A phenylalanine on a helix of the target, a response regulatory domain-containing protein from Acidobacteriota, sat amid the side chains of the starting nanobody. All structures and binding changes described here were computed predictions, and none was measured experimentally.

Target sequence: MPPRKTSRSPRPLILVIDENEQNRVMLRFYLTKEYYDVVEALTSQEAFQKAMEMPPDLVMIDLNNPHLSGVLTAQRLRSIQGMSHVPIIAYAGPDSQACRDAVLASGCDAYVIKPVNPSVMMNVIKSQLHRRSTGVLPSSDVTQLIFAAK

Starting nanobody: QVQLQESGGGLVQAGGSLRLSCAASGRTISDYDMGWFRKAPGKEREFVAAIHSDRDRTYYADSVKGRFAFSRDNAKNTVYLQMNSLKPEDTAVYYCVAFDLDLEDGDGLFGYGYWGQGTQVTVSS

This is the structural model for those sequences.
């Protein structure tokens, strides 16, 4: 297994793919509280380049981006050597059947419906970093895979 | 419906100090998580410091830890960022933000962030 490209801290590295600046800012704010390192990307292409340079320990994808195919983005990232098993959390909103259908079609490991309490999102992230907390992934019980605020 | 106004920026020599203020109106800030972010030319907006409503716990970016101190004065509805041992790389527009986690209002992930208009800090070498 190749060594990491840089002398990265022992903190887990989270790649956030989200065109929305407020989402990225709020994620960075709360992820920093949990002592995660954060790298941001606005587009699928930028995300791919950054993941190639420094593979993340977890990826978060906003599926509401009209310029982003979540399925294609997830597939492309998982084609990177060493990333086929990196957990990917998709989020989208507001809650609707169309939104729930879109997140499930993305083929990610966990799904979060906007808006959500930051503590709920942090728990999903912790769970995915350990990869065994849910017991059901990705498609066997969709109600256990989709997390919402209330 | 909270409005934020930053002040206290300016030109300072390396090694100097500044105190930024962020005065809030419209609502009291005691229950808000608040942050300072900064934007330098050619860079994305980056996290500087956070103060959480839970017992005013503070967190800092590694680049400013030990040099900056974030505090809240609820009586004045104001937060402060004390910046010491300033370096040229601290040059940026500094923004105050208050996070309203009322999930019924948000079309965003966690709620809504209210931003000030920013105050310029310039550190000469």
């Amino acid at each position: 297994m190749p060594p990491r490209k840089t002398s990265r801290s022992p903190r887990p590295l989270i790649l956030v793919i989200d065109e929305n600046e407020q989402n990225r800012v709020m994620l960075r704010f709360y992820l920093t509280k949990e002592y995660y390192d954060v790298v941001e990307a606005l587009t699928s292409q930028e995300a791919f380049q950054k993941a190639m340079e420094m593979p993340p320990d977890l990826v978060m994808i906003d599926l509401n981006n009209p310029h982003l195919s979540g399925v294609l983005t997830a597939q492309r990232l998982r084609s990177i050597q060493g990333m086929s098993h990196v957990p990917i959390i998709a989020y989208a909103g507001p809650d609707s059947q169309a939104c729930r259908d879109a997140v499930l079609a993305s083929g990610c490991d966990a799904y979060v419906i906007k808006p959500v309490n930051p503590s709920v999102m942090m728990n999903v992230i912790k769970s995915q970093l350990h990869r065994r907390s849910t017991g059901v992934l990705p498609s066997s019980d969709v109600t256990q895979l989709i997390f919402a605020a209330k | 419906q909270v409005q934020l106004q930053e002040s206290g920026g300016g030109l300072v020599q390396a090694g100097g100090s500044l105190r930024l203020s962020c005065a809030a109106s419209g609502r009291t800030i005691s229950d808000y998580d608040m942050g300072w972010f900064r934007k330098a030319p050619g860079k994305e907006r980056e996290f500087v410091a956070a103060i959480h409503s839970d017992r005013d716990r503070t967190y800092y970016a590694d680049s400013v830890k030990g040099r900056f101190a974030f505090s809240r004065d609820n009586a004045k509805n104001t937060v402060y960022l004390q910046m010491n041992s300033l370096k040229p790389e601290d040059t940026a527009v500094y923004y105050c933000v208050a996070f309203d986690l009322d999930l019924e209002d948000g079309d965003g992930l966690f709620g809504y962030g209210y931003w000030g208009q920013g105050t310029q800090v310039t550190v000469s070498s």

Numbering runs sequentially along each chain, without an antibody scheme, and all mutations were in the binder. The phenylalanine, target F29, was surrounded by binder D33, F37, F47, A50 and F99. Nearby, CDR3 residues L109 and F110 covered a largely hydrophobic patch that included target L27, Y91, V116 and M121. Binder R45 and D62 formed salt bridges with target E21 and R11, respectively. Each mutant was made from the best design so far, the incumbent, and compared with it.

F99Y added a hydroxyl to a CDR3 ring that lay against target V25, M26 and F29. Predicted binding was far weaker, and the starting design was retained. The mutant could not be placed on the target with confidence. A polar group may have been hard to accommodate among these nonpolar side chains.

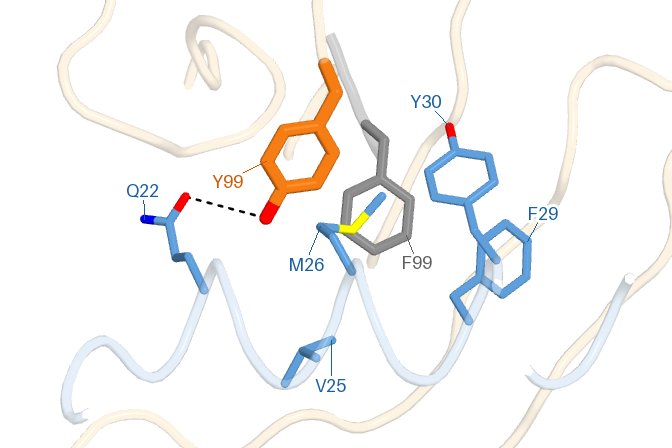
F99Y near target Q22, V25, M26, F29 and Y30, with the old side chain gray, the new one orange and target residues blue. Here and below, any dashes link polar atoms that lie close in one sampled model; the description keeps to bonds found in a majority of the models.

G108S+L109W altered adjacent CDR3 residues. G108 only grazed the target, whereas L109 contacted target N23, L27, Y91 and M121 and hydrogen-bonded through its backbone to N23 and V116. The mutant ranked far lower and was discarded. No reliable binding arrangement emerged. Tryptophan may have been too bulky, or serine may have restricted the loop.

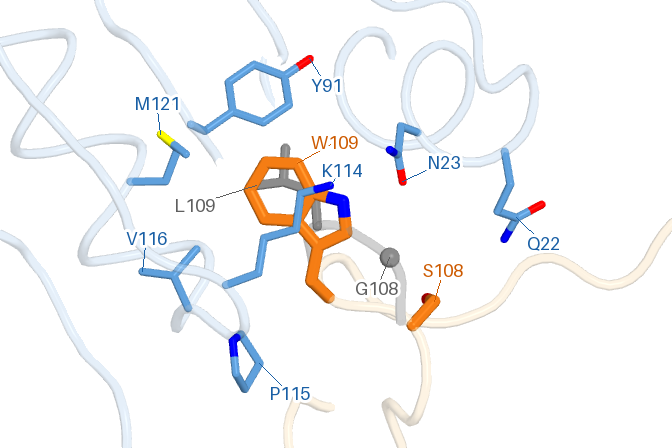
G108S+L109W with target N23, Y91, K114, V116 and M121.

G106T+G113L replaced two CDR3 glycines, the first lightly touching target P115 and the second making a backbone hydrogen bond to target Q22. This was a better predicted binder and became the incumbent. T106 now rested on P115, and L113 covered target Q22, V25 and M26. Both plausibly added packing where there had been no side chain, although their contributions were not separated.

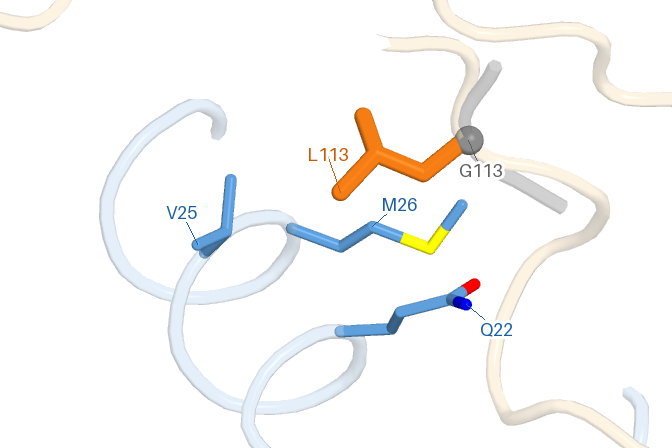
G113L beside target Q22, V25 and M26.

L101M+L113G changed the CDR3 leucine lying against target Y30 and P118 and removed the one covering target Q22, V25 and M26. Predicted binding fell sharply, so both leucines stayed. The complex was too uncertain to interpret. Lost packing at 113 probably mattered, but the starting design had tolerated glycine there, so the more flexible methionine may also have contributed.

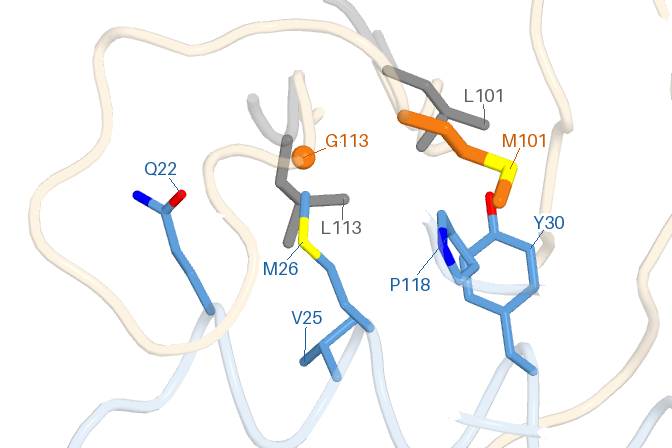
L101M+L113G laid onto the incumbent's pose, with target Q22, V25, M26, Y30 and P118.

I51D put a charge at a CDR2 position in marginal contact with target F29. It ranked lower and was not kept. The aspartate remained equally peripheral, while binder F47 lost target R28 and binder L109 gained target M121. These contacts explained little; the isoleucine may instead have supported the nanobody's own fold.

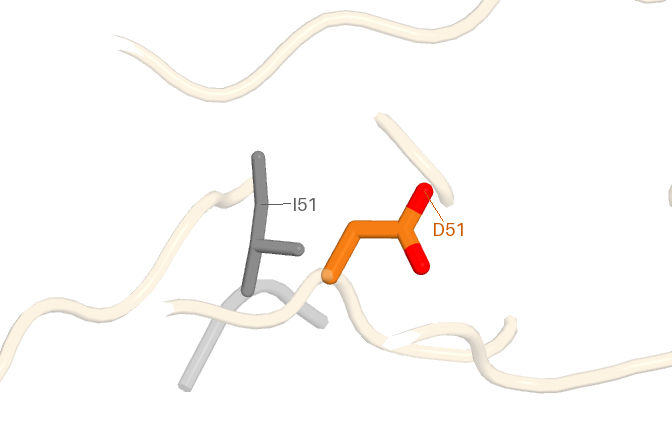
I51D, with no target residue close enough to be drawn.

In L109I+G111E, the original leucine touched target L27, Y91 and K114, and the glycine brushed target M26. The result was a far poorer predicted binder, leaving the incumbent in place. I109 kept the backbone bond to target V116 but lost that to N23 and shifted onto M26, Y30 and P118. E111 found no stable partner, and the bonds from binder D33 to target Y30 and from binder D62 to target R11 disappeared. Such scattered changes suggested that the binder had settled differently on the site.

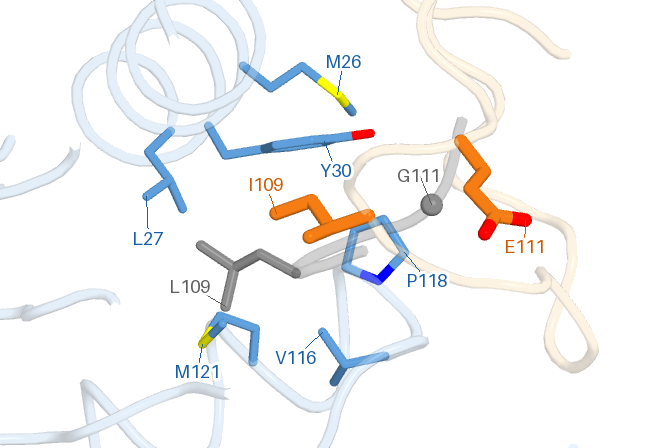
L109I+G111E with target M26, Y30, V116 and P118, the old binder laid onto the new pose.

L109I+Y112K paired the same leucine mutation with a lysine in place of a CDR3 tyrosine that scarcely reached target M26. Predicted binding was stronger, and both mutations were carried forward. I109 preserved the leucine's contacts and backbone bonds and added packing against target N23 and M121, while K112 only skimmed Q22 and M26. Isoleucine could therefore fit, making G111E the likelier cause of the preceding loss.

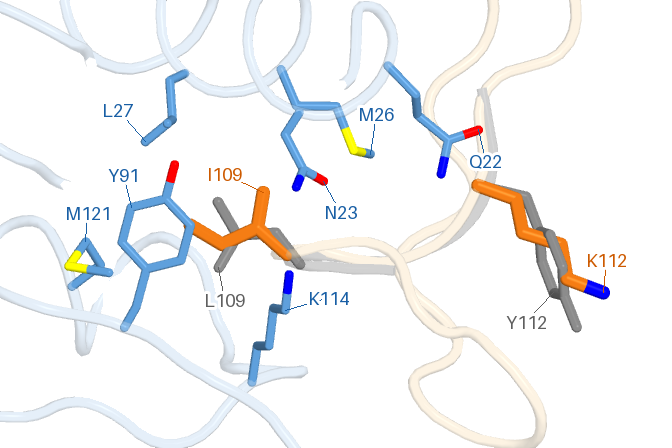
L109I+Y112K with target Q22, N23, M26, L27, Y91, K114 and M121.

F99Y+L103R changed the ring contacting target V25, M26, F29 and Y30, along with a CDR3 leucine on target P115 and V116. The pair ranked far below the incumbent and was dropped. Y99 lost V25, R103 made no consistent contact, and binder T106 came away from P115. Both mutations brought polarity to nonpolar surfaces, although the earlier result suggested that F99Y alone could have sufficed.

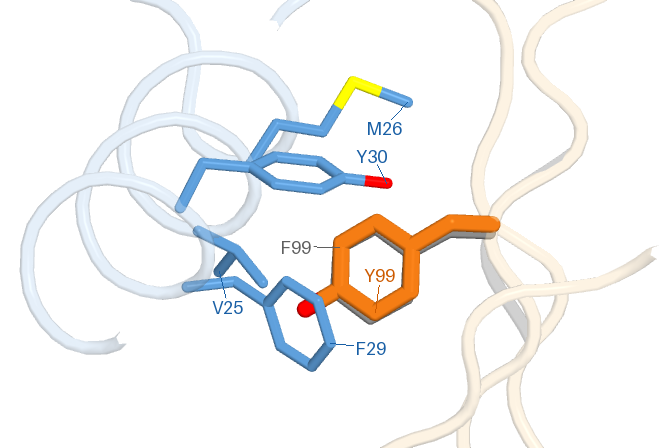
F99Y against target V25, M26, F29 and Y30.

H52L replaced a CDR2 histidine that lay against target K33 and hydrogen-bonded to it. The mutant ranked higher and took over as incumbent. Leucine gave up the hydrogen bond but stayed on K33 and also reached target F29. Nonpolar contact with the ring and the lysine's hydrocarbon stem was apparently worth more than the polar interaction.

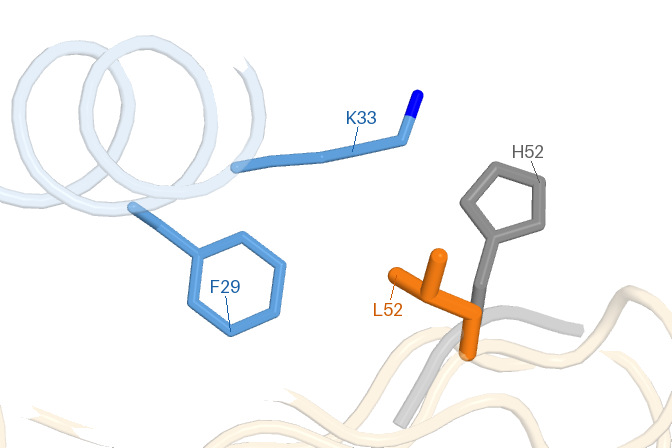
H52L beside target F29 and K33.

G111S added a small side chain to a CDR3 glycine whose backbone now hydrogen-bonded to target Q22. Predicted binding was weaker, and glycine was retained. Serine made only glancing contact with target M26 and P115, and the backbone bonds to Q22 from both binder 111 and L113 were lost. Together with G111E, this suggested that the loop needed the compactness or backbone freedom of glycine here.

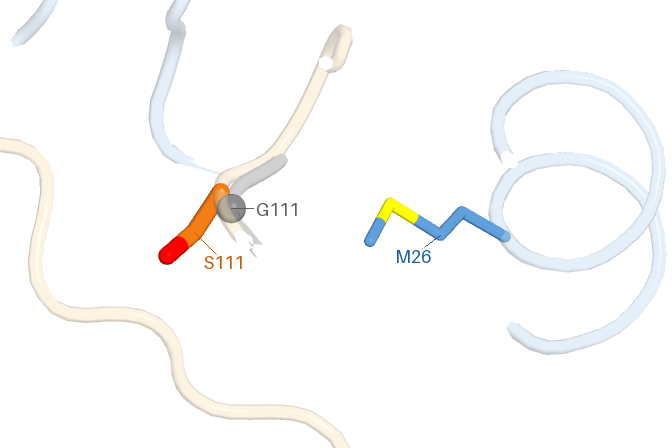
G111S near target M26.

D107S removed a charge from a CDR3 residue at the fringe of target K114. Predicted binding was essentially unchanged, and the incumbent stood. Serine merely brushed target N20, Q22 and N23, consistent with a position that contributed little with either side chain.

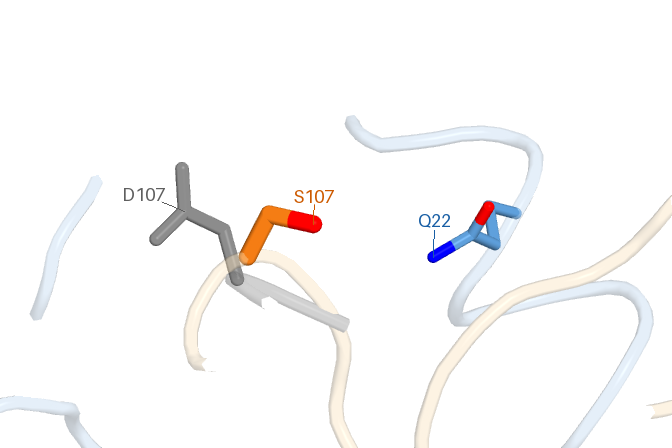
D107S near target Q22.

F99N+L101F exchanged the ring on target V25, M26, F29 and Y30 for an amide and enlarged the leucine on Y30 and P118. This much poorer predicted binder was set aside. F101 kept the leucine's partners, but N99 retained only a hydrogen bond to Y30, and binder L52 and Y59 each lost an interaction with F29. Loss of the aromatic packing at 99 seemed the likelier cause, though it was not tested alone.

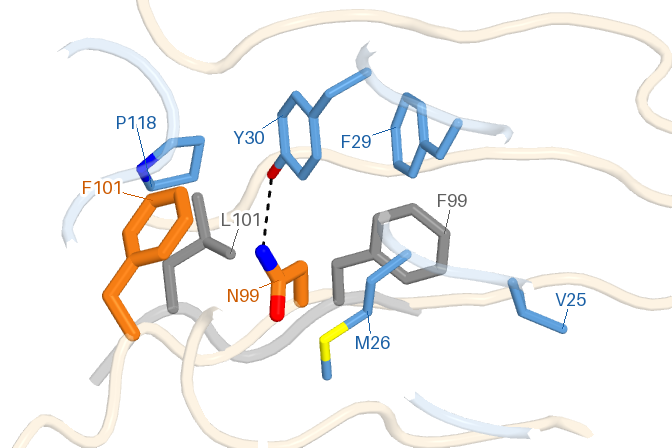
F99N+L101F with target V25, M26, F29, Y30 and P118.

G35R introduced a long, charged side chain at a CDR1 position just within reach of target F29. The mutant ranked far lower and was rejected. Its placement on the target was uncertain. Arginine probably lacked room among the binder residues enclosing F29.

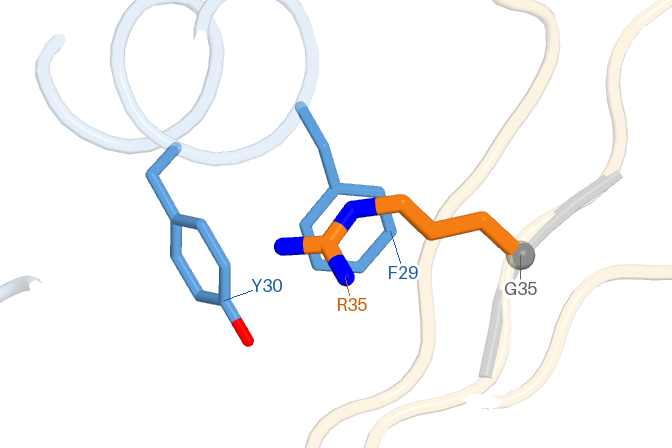
G35R laid onto the incumbent's pose, with target F29 and Y30.

I109L restored the original residue where isoleucine contacted target N23, M26, L27, Y91, K114 and M121. The two designs ranked about equally, and I109 remained. Leucine kept both backbone bonds and all of those partners except M26. The isomers thus appeared interchangeable, which pointed to Y112K as the source of their earlier difference, although the lysine's sparse contacts did not explain a gain.

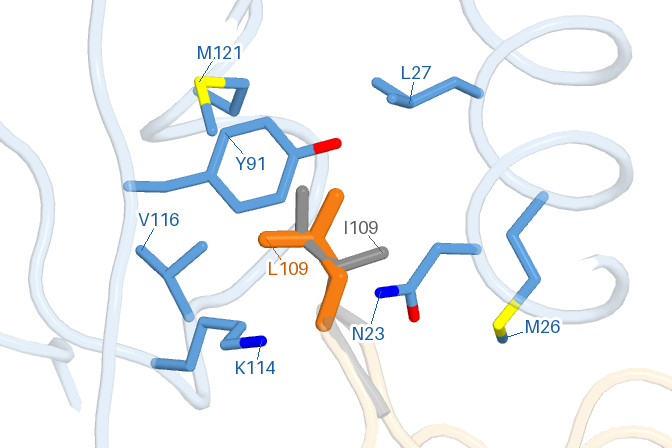
I109L among target N23, M26, L27, Y91, K114, V116 and M121.

Y59L+D107S combined the mutation near target K114 with replacement of a CDR2 tyrosine that lay on target F29, T32 and K33 and hydrogen-bonded to the F29 backbone. Predicted binding was much weaker, and neither mutation was adopted. L59 touched only K33, while binder D33 and F37 lost packing on target Y30 and F29, respectively. S107 stayed peripheral and had been neutral alone, so the loss most likely came from removing the tyrosine's ring and hydroxyl.

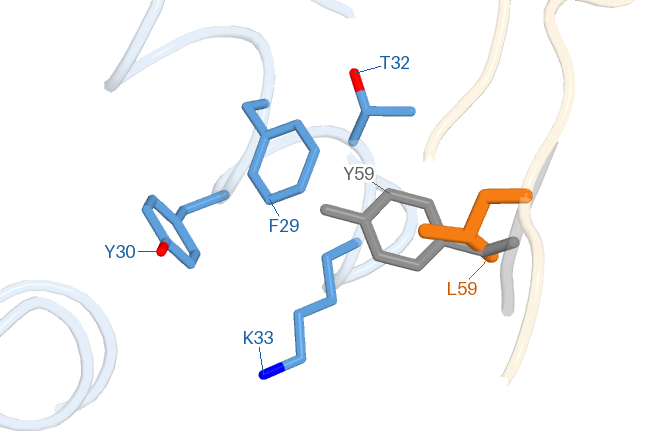
Y59L with target F29, Y30, T32 and K33.

L101D+I109F placed a carboxylate where leucine met target Y30 and P118, and a ring where isoleucine occupied the patch around target L27 and Y91. The mutant was a poorer predicted binder and was not retained. D101 lost P118. F109 still packed in the patch but lacked the backbone bonds to target N23 and V116, and binder D33 left target Y30 for a salt bridge with K33. Either charge beside the proline or extra bulk at 109 could have displaced the loop.

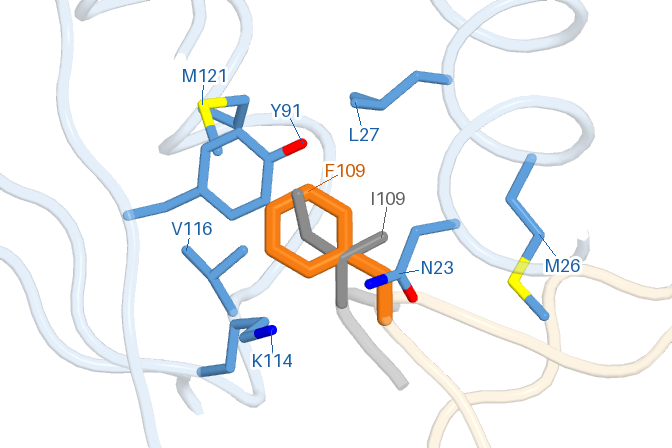
I109F with target N23, L27, Y91, K114, V116 and M121.

The best design overall carried H52L+G106T+L109I+Y112K+G113L. It ranked far higher than the starting nanobody, and its interface was predicted with confidence.

Final nanobody: QVQLQESGGGLVQAGGSLRLSCAASGRTISDYDMGWFRKAPGKEREFVAAILSDRDRTYYADSVKGRFAFSRDNAKNTVYLQMNSLKPEDTAVYYCVAFDLDLEDTDGIFGKLYWGQGTQVTVSS

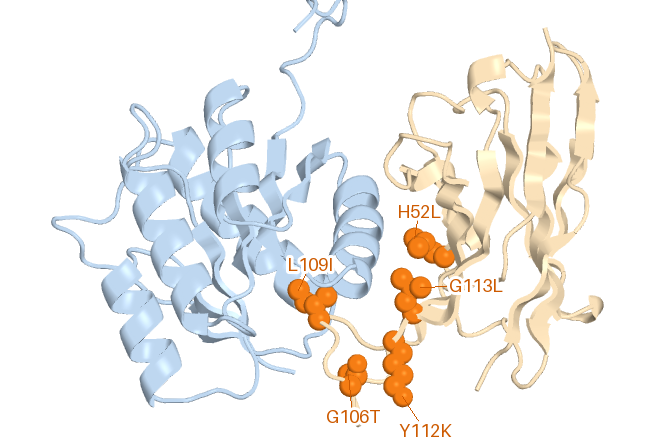
The final complex, with the target pale blue, the binder pale orange and side chains that differ from the start as orange spheres.

The predictions favored a binder that enclosed target F29 and its helix in closely fitting, mostly nonpolar side chains: phenylalanine at 99, tyrosine at 59 with its hydrogen bond to the target backbone, and leucine at 52. Leucine at 113 and threonine at 106, favored as a pair, extended the packing onto target Q22, V25, M26 and P115. The adjoining patch suited leucine or isoleucine at binder 109, with backbone bonds to target N23 and V116 intact, accompanied by leucines at 101 and 103. Lysine at 112 appeared helpful despite little contact. Binder D33, F37, F47 and F110 and the salt bridges of R45 and D62 also formed part of the interface but were never varied.

The predictions disfavored replacing binder G35 or G111, placing a charge at 51, and removing the tyrosine at 59. Mutants with more polar residues at 99, 101 or 103, or aromatic bulk at 109, also ranked lower, although among these only F99Y was examined alone.